Mutating a minibinder against a halobacterial GCN5-like N-acetyltransferase

The binder covers a stretch of β-sheet on this acetyltransferase, along with the neighbouring helices and loops. Aromatic and aliphatic side chains make up much of the surface, with charged ones among and around them. The 67-residue binder meets it with two helices.

Target: MPGEVFLRSERVTLRTVEPEDAELLQRARNDPDLREGLLFRSPSTRGEVEAFIEESVEGDDESQNLLICVSDEPIGAVDLFDIHRESATLAYWLLPDHHGDGYATEAVALVIDHAFDTLGLNHLVAWTIGYNGASQALLGRLGFSHEGTYREHVFRKGEHHDTEHYGILADEWTGSESILDGGSPD

Starting binder: SEEKRARSIGAFILTLMMFLNILLEQIKETEPGDEKRKALEESYEQMAIFADYEIDEYNRMKEELNS

Structure prediction before any mutation:
């Protein structure tokens, strides 16, 4: 089960990732199909995963690793990571069945509010693997500017992939309410 | 700090792996050739590319911190 509600909108809650998720992670890491597709250095025990979770979240109140939930069911995630000085990287994912309903836009907007208003960051970056029309559209709606293409930036299974990079500044962000299309806020 | 940055990447890797596992389980519930299966496999590969990159970065940072 996802953890405590950290942020919310009318339709989504953003909930923390909890140590009890370690069992799922260990099964995923030791799954032959997943292990074949990812760069793991060694299998992990449950204790190693639990320590990893605690190390990764304990003592860092700026990182946000949040499950996007609808009716308490996780449908994706939104993350702030690689926080350095006044900047952080933002990433988000939805399961395909939940694309097209605006859930990711709602969730990401809440995290941008938090990053700029609570954490005092000045700058957020996001990047995608190759062309990703849905992400490009979402980031554009949120006010991100396209800043470049890193050619052959990442490598997997014998293939190089470009990455597309986007950024937004705190003084460009007008708040989640202005983005969520006027029909909802009080 | 560099250790704080590494920890934040590690936390991100956790969420990636959780959703990769969910996608894999959903793929197993579909039939080969299904349109739904294709969408799931595409999402899986996109996330897997991202995860491979971030896992490699995490490992490099941890090795540098230990040297």
């Amino acid at each position: 089960m996802p953890g405590e509600v950290f942020l919310r909108s009318e339709r989504v809650t953003l909930r923390t990732v909890e140590p009890e998720d370690a069992e799922l992670l260990q099964r995923a890491r030791n799954d032959p199909d997943l292990r074949e597709g990812l760069l793991f250095r060694s299998p992990s025990t449950r204790g190693e995963v639990e320590a990893f979770i605690e190390e990764s979240v304990e003592g860092d109140d700026e990182s946000q690793n949040l499950l996007i939930c609808v009716s308490d069911e996780p449908i994706g995630a939104v993350d702030l990571f690689d926080i350095h000085r006044e900047s952080a990287t933002l990433a988000y994912w939805l399961l395909p069945d939940h694309h097209g309903d605006g859930y990711a836009t709602e969730a990401v907007a809440l995290v941008i509010d938090h990053a700029f208003d609570t954490l005092g960051l000045n700058h957020l970056v996001a990047w995608t693997i190759g062309y990703n029309g849905a992400s490009q559209a979402l980031l554009g709606r949120l006010g991100f500017s396209h800043e470049g293409t890193y050619r052959e930036h990442v490598f997997r299974k014998g293939e190089h992939h470009d990455t597309e990079h986007y950024g937004i500044l705190a003084d460009e962000w007008t708040g989640s309410e202005s983005i969520l299309d006027g029909g909802s806020p009080d | 700090s560099e250790e704080k940055r590494a920890r934040s990447i590690g936390a991100f890797i956790l969420t990636l792996m959780m959703f990769l596992n969910i996608l894999l389980e959903q793929i197993k519930e579909t039939e080969p050739g299904d349109e739904k299966r294709k969408a799931l496999e595409e999402s899986y590969e996109q996330m897997a590319i991202f995860a491979d990159y971030e896992i490699d970065e995490y490992n490099r940072m941890k090795e540098e911190l230990n040297s």

All structures here are predicted, and every binding outcome is computed from them rather than measured. Mutations are always in the binder, and each trial builds on, and is compared with, the best design so far, the incumbent.

Trial 1. After L14Q, T15M and F50M, the interface is predicted to be more stable, and this variant becomes the incumbent. In helix 1, Met15 trades threonine's hydrogen bond to target Asp79 for packing against target Val17, Asn65, Leu67 and Asp79, suggesting that a long, flexible side chain fills this site better. Binder Gln14 hydrogen-bonds to the backbone of target Ile53. In helix 2, Met50 keeps target Trp93 and Trp127 but loses Ile129. The three contributions cannot be separated.

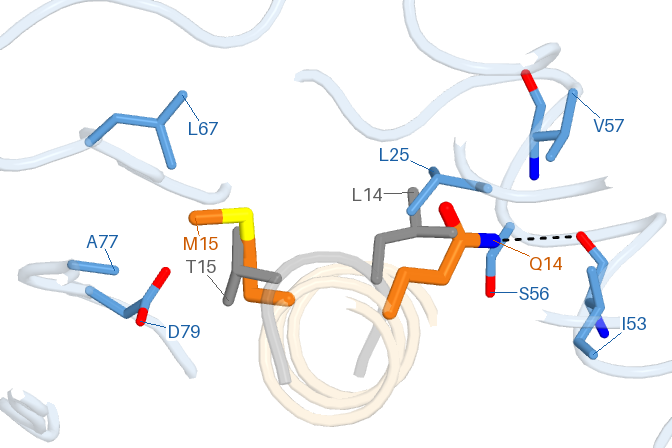
T15M and L14Q near target Leu25, Ile53, Leu67 and Asp79, with old side chains gray, new ones orange and target residues blue. The close-ups each come from a single predicted structure, whose polar contacts are dashed; some don't hold up in repeat predictions, and the text doesn't count them.

Trial 2. With L24D, K36I and Q46K, binding is expected to be severely compromised. The variant cannot be placed reliably on the target. In the incumbent, these positions respectively pack against target Leu34, pair with Asp97 and hydrogen-bond to Asn132. A charge beside the leucine, or the loss of either polar interaction, could be responsible.

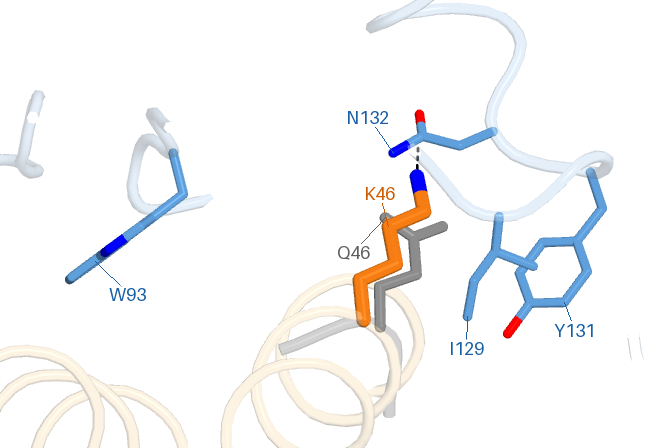
Q46K with target Trp93, Ile129, Tyr131 and Asn132.

Trial 3. When it comes to G10N, M15N and A39Y, predicted binding gets worse. Binder Asn15 restores a hydrogen bond to target Asp79 but gives up methionine's packing, which again suggests that filling this site matters more. Binder Asn10 reaches target Phe52, while binder Tyr39 only grazes target Pro96.

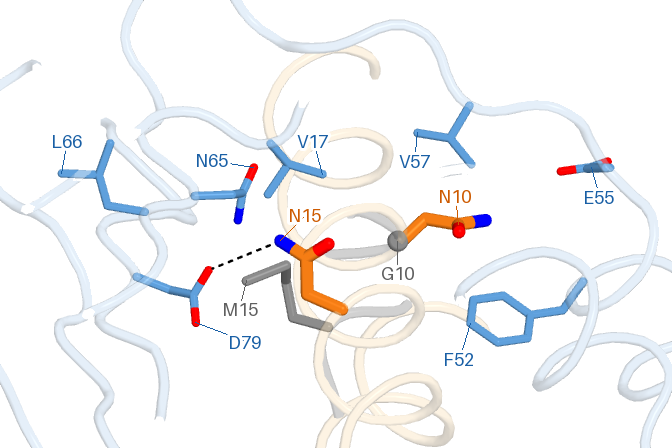
M15N and G10N with target Val17, Phe52, Asn65 and Asp79.

Trial 4. The R5K, I9V and Y58R variant is predicted to bind far less avidly than the incumbent. The binder shifts: position 5 loses its salt bridge to target Asp82, and binder residues 8, 9 and 12 come away from target Phe81. Binder Arg58 also lacks tyrosine's contact with target Phe52. Which mutation drives the shift is unclear.

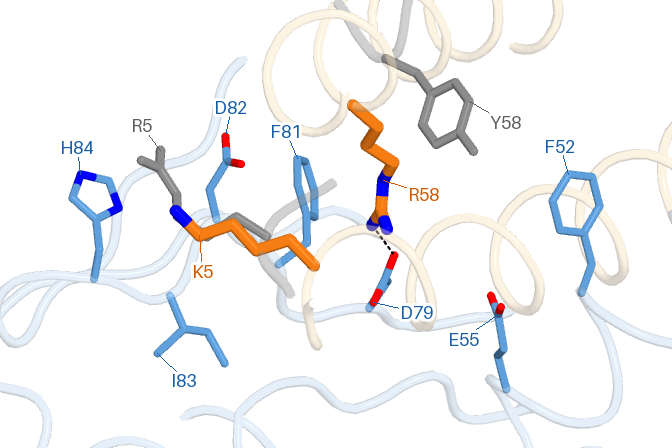
R5K and Y58R with target Phe52, Phe81, Asp82 and His84.

Trial 5. Put simply, A11G, N21V and Q46N leave the modelled binder sticking about as before, and the incumbent stays. Binder Val21 adds contact with target Leu24, while the shorter binder Asn46 loses the hydrogen bond to target Asn132. Gain and loss may cancel.

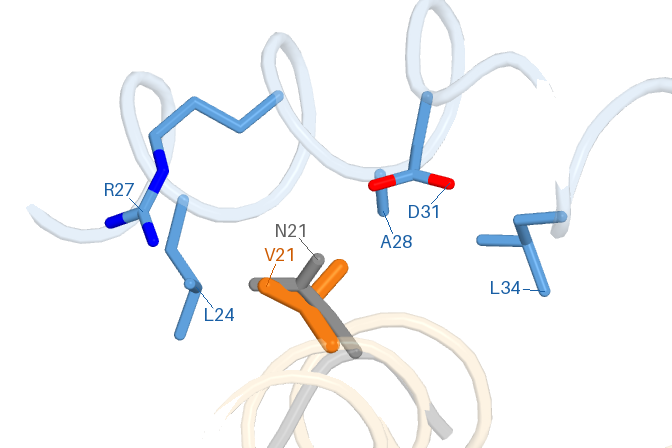
N21V with target Leu24, Arg27 and Ala28.

Trial 6. The complex carrying F19N, E45Q and K62R is predicted to hold together far less tightly. No dependable binding arrangement emerges. In the incumbent, Phe19 lies against target Leu67, Gly76, Ala77 and Leu95, a nonpolar patch where burying an amide may be costly. E45Q also removes the charge that pairs with target Arg156 and Lys157, and K62R alters the partner of target Glu55.

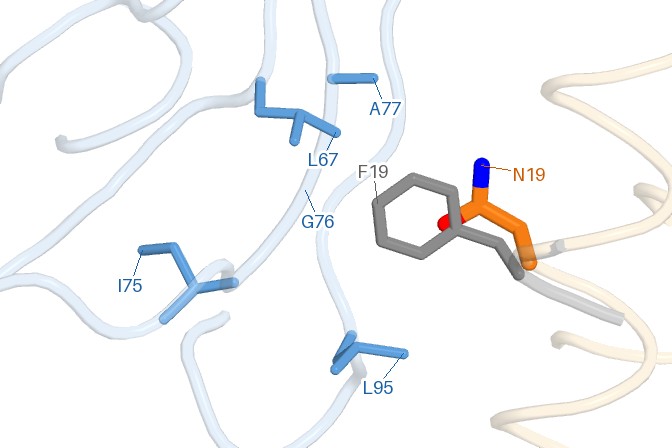
F19N, laid onto the incumbent's pose, with target Leu67, Gly76, Ala77 and Leu95.

Trial 7. After N21Y, Q46E and E54Y, the modelled interface is more stable, and all three are carried forward. Binder Tyr21 spreads over target Leu24, Arg27, Ala28 and Asp31, where asparagine meets only Ala28. Binder Tyr54 keeps target Phe81 and adds packing and a hydrogen bond with Trp127. Binder Glu46 retains the bond to target Asn132 and reaches Trp93. The rings plausibly help by covering more surface, though neither is tested alone.

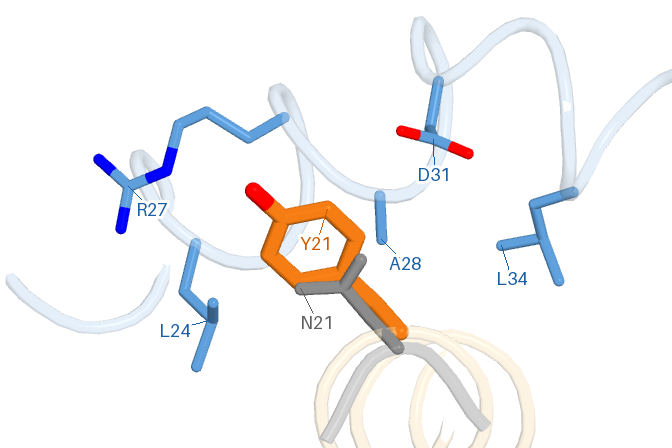
N21Y with target Leu24, Arg27, Ala28 and Asp31.

Trial 8. With A11Y, E35P and M47I, binding is expected to be essentially untouched. Binder Tyr11 gains target Phe52 and a hydrogen bond to Glu55, binder Pro35 makes no lasting contact, and binder Ile47 keeps target Trp93. The contacts do not explain the lack of benefit.

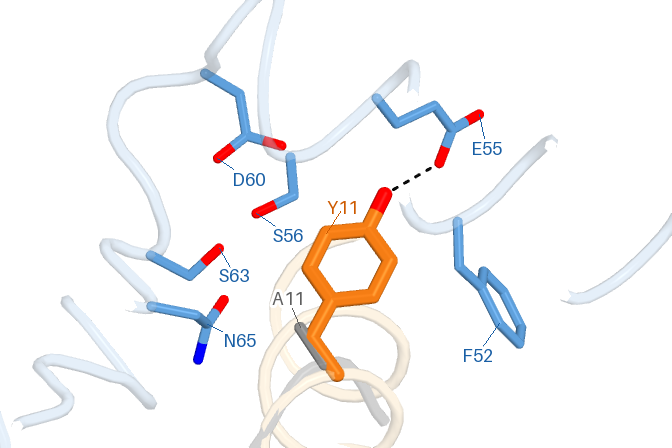
A11Y with target Phe52, Glu55, Ser63 and Asn65.

Trial 9. For Y44W, Y53S and Y54N, computed binding gets worse. The binder's Tyr53 and Tyr54 together cover target Phe81, Trp127, His153 and Val154, a surface that serine and asparagine hardly reach. Binder Trp44 still meets target Leu34, so the two lost rings are the likelier cause.

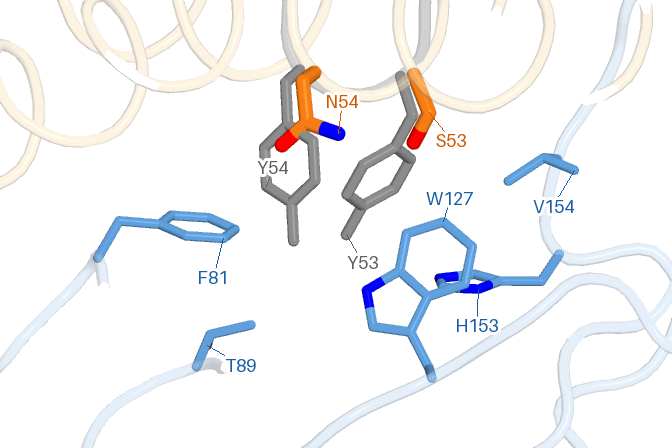
Y53S and Y54N with target Phe81, Trp127, His153 and Val154.

Trial 10. The F19G, K28R and D52N variant is predicted to bind about as well as the incumbent. Binder Gly19 abandons the patch around target Leu67. Binder Asn52 loses the salt bridge to target Arg156 but adds a hydrogen bond to the Gly37 backbone, and binder Arg28 pairs with target Asp31 as well as Asp33. These gains may compensate, but losing the ring now seems insufficient to explain trial 6.

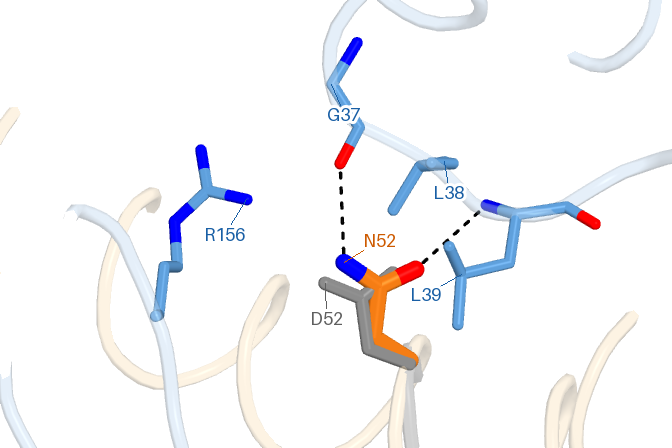
D52N with target Gly37, Leu38, Leu39 and Arg156.

Trial 11. In short, L20W, S43T and I55L make the modelled binder stick less tightly. Binder Leu55 exchanges target Phe40 for Leu38, while binder Trp20 and Thr43 keep the old partners. Binder Leu24 and Lys28 both lose target Asp33, perhaps because the bulky tryptophan crowds that region.

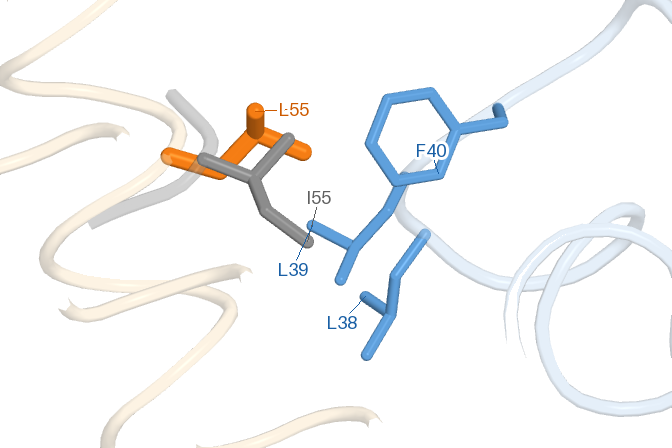
I55L with target Leu38, Leu39 and Phe40.

Trial 12. The complex with M18A, E46D and Y58F is computed to be about as tight as the incumbent's. Binder Ala18 loses target Leu25, binder Asp46 moves its hydrogen bond from target Asn132 to Tyr131, and position 58 has no stable contact either way. The target seems to offer position 46 alternative polar partners.

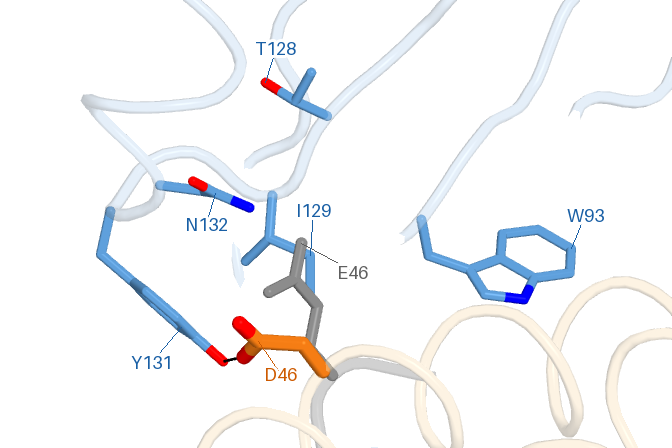
E46D with target Trp93, Ile129, Tyr131 and Asn132.

Trial 13. After S8N, L40F and M47E, the predicted interface is less stable. The small hydroxyl of binder Ser8 bonds to the backbone of target Glu62 and Asp82, and asparagine makes neither bond. Binder Glu47 places a charge against target Trp93. Either could outweigh the contact that binder Phe40 adds with target Asp97.

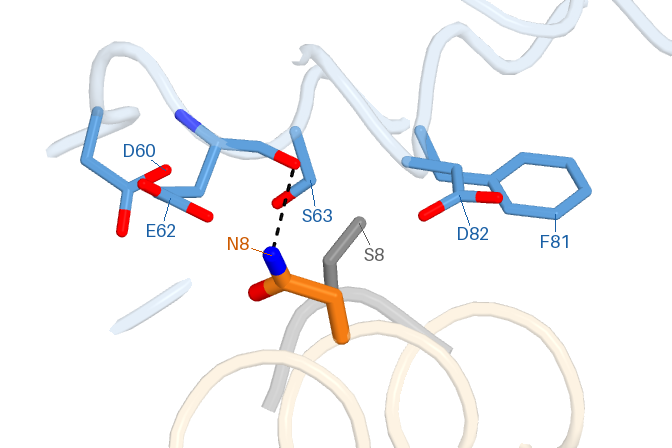
S8N with target Glu62, Ser63 and Asp82.

Trial 14. With K4T, Y44F and E46D, binding is expected to be much the same. Binder Thr4 still touches target Glu62 but cannot form the salt bridge. Binder Phe44 keeps target Leu34 and adds Gly37, and binder Asp46 again bonds to target Tyr131. Neither the lysine's charge nor the tyrosine's hydroxyl appears essential.

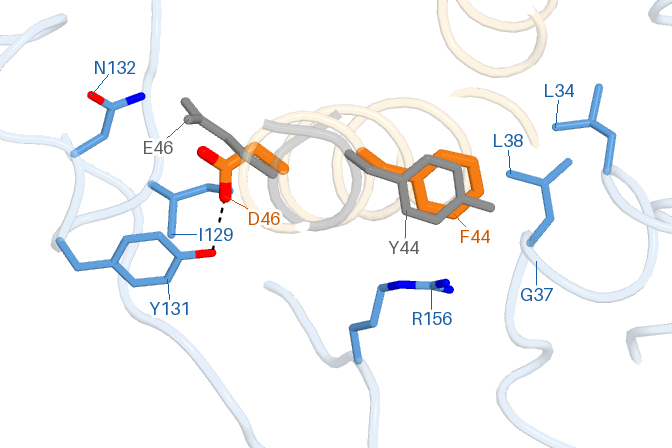
E46D and Y44F with target Leu34, Gly37, Tyr131 and Asn132.

Trial 15. As for R5E, F12W and S43A, predicted binding gets worse. Binder Glu5 puts a like charge near target Asp82 in place of a salt bridge, and binder Ser8 loses its bond to that residue's backbone. Binder Trp12 touches more of the sheet, but binder Met15 loses target Asp79. Repulsion and crowding are both plausible causes.

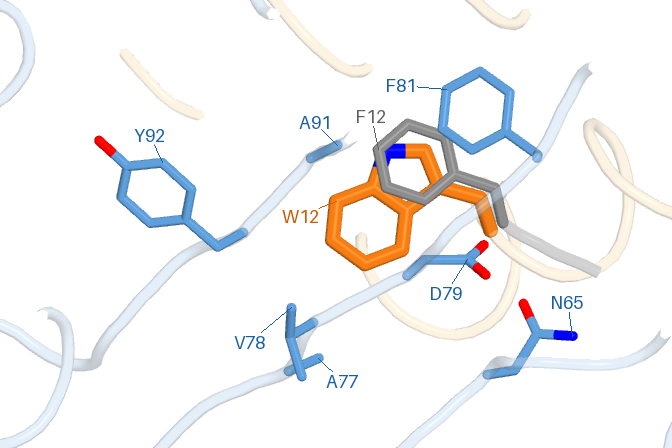
F12W with target Ala77, Asp79, Phe81 and Ala91.

Trial 16. The I9V, Q14K and L24A variant is expected to bind about as avidly as the incumbent. Binder Val9 rests on target Phe81 and Asp82, binder Lys14 moves from target Phe52 to Leu25 and Val57, and binder Ala24 lets go of target Asp33 and Leu34. Removing the leucine is tolerated here, so trial 2 may instead reflect the aspartate's charge or the accompanying mutations.

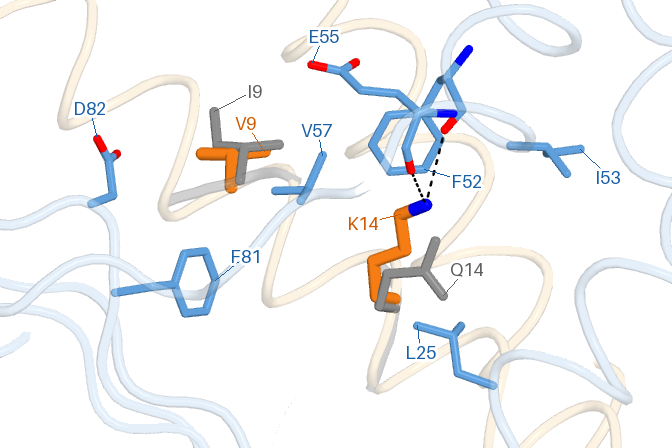
Q14K and I9V with target Leu25, Phe52, Val57 and Phe81.

Trial 17. Put simply, R5K, A6E and E46W leave the modelled binder sticking much as before. Binder Lys5 touches target Asp82 without a salt bridge, binder Glu6 finds no regular partner, and binder Trp46 lies against target Trp93 and Tyr131 without bonding to Asn132. With R5K and I9V each tolerated, suspicion for trial 4 falls on Y58R or the combination, although the incumbent differs.

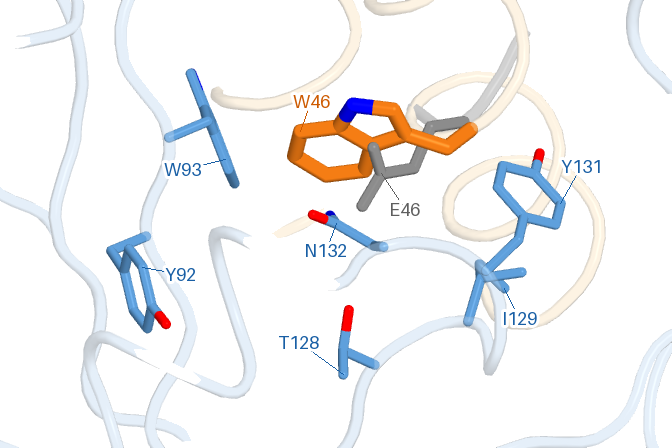
E46W with target Trp93, Tyr131 and Asn132.

The best design is the trial 7 variant, carrying L14Q, T15M, N21Y, Q46E, F50M and E54Y. It is predicted to bind far better than the start, and its interface is modelled with confidence.

Final binder: SEEKRARSIGAFIQMLMMFLYILLEQIKETEPGDEKRKALEESYEEMAIMADYYIDEYNRMKEELNS

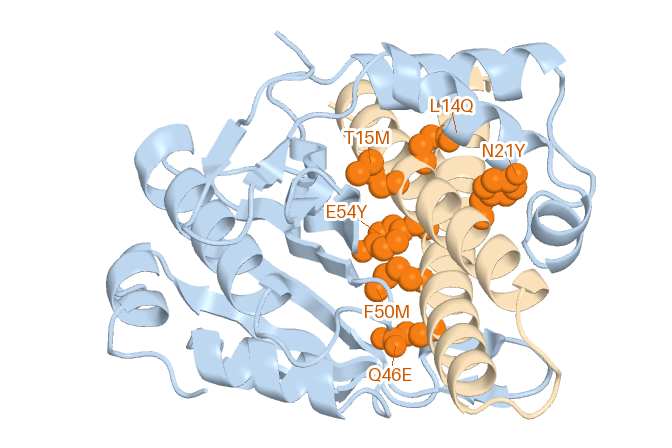
The whole final complex, with the target pale blue, the binder pale orange and side chains that differ from the start as orange spheres.

Because the mutations come in groups, preferences at single positions remain inferences. In helix 1, the predictions favor a long nonpolar side chain at 15 against target Val17 and Leu67, and a tyrosine at 21 across the target helix bearing Leu24 and Ala28. They also favor keeping serine at 8 for its backbone hydrogen bonds and phenylalanine at 12 on the sheet. In helix 2, they favor aromatic rings at 53 and 54 around target Trp127, with nonpolar residues at 47 and 50 against target Trp93. An acid at 45 suits target Arg156 and Lys157, while binder positions 11 and 46 accept varied side chains.

The predictions discourage small polar residues at binder positions 15, 53 and 54, acids at 5, 24 and 47, asparagine at 19 and arginine at 58. Bulk alone is no remedy, since the variants with tryptophan at 12 or 20 are both predicted to bind less well.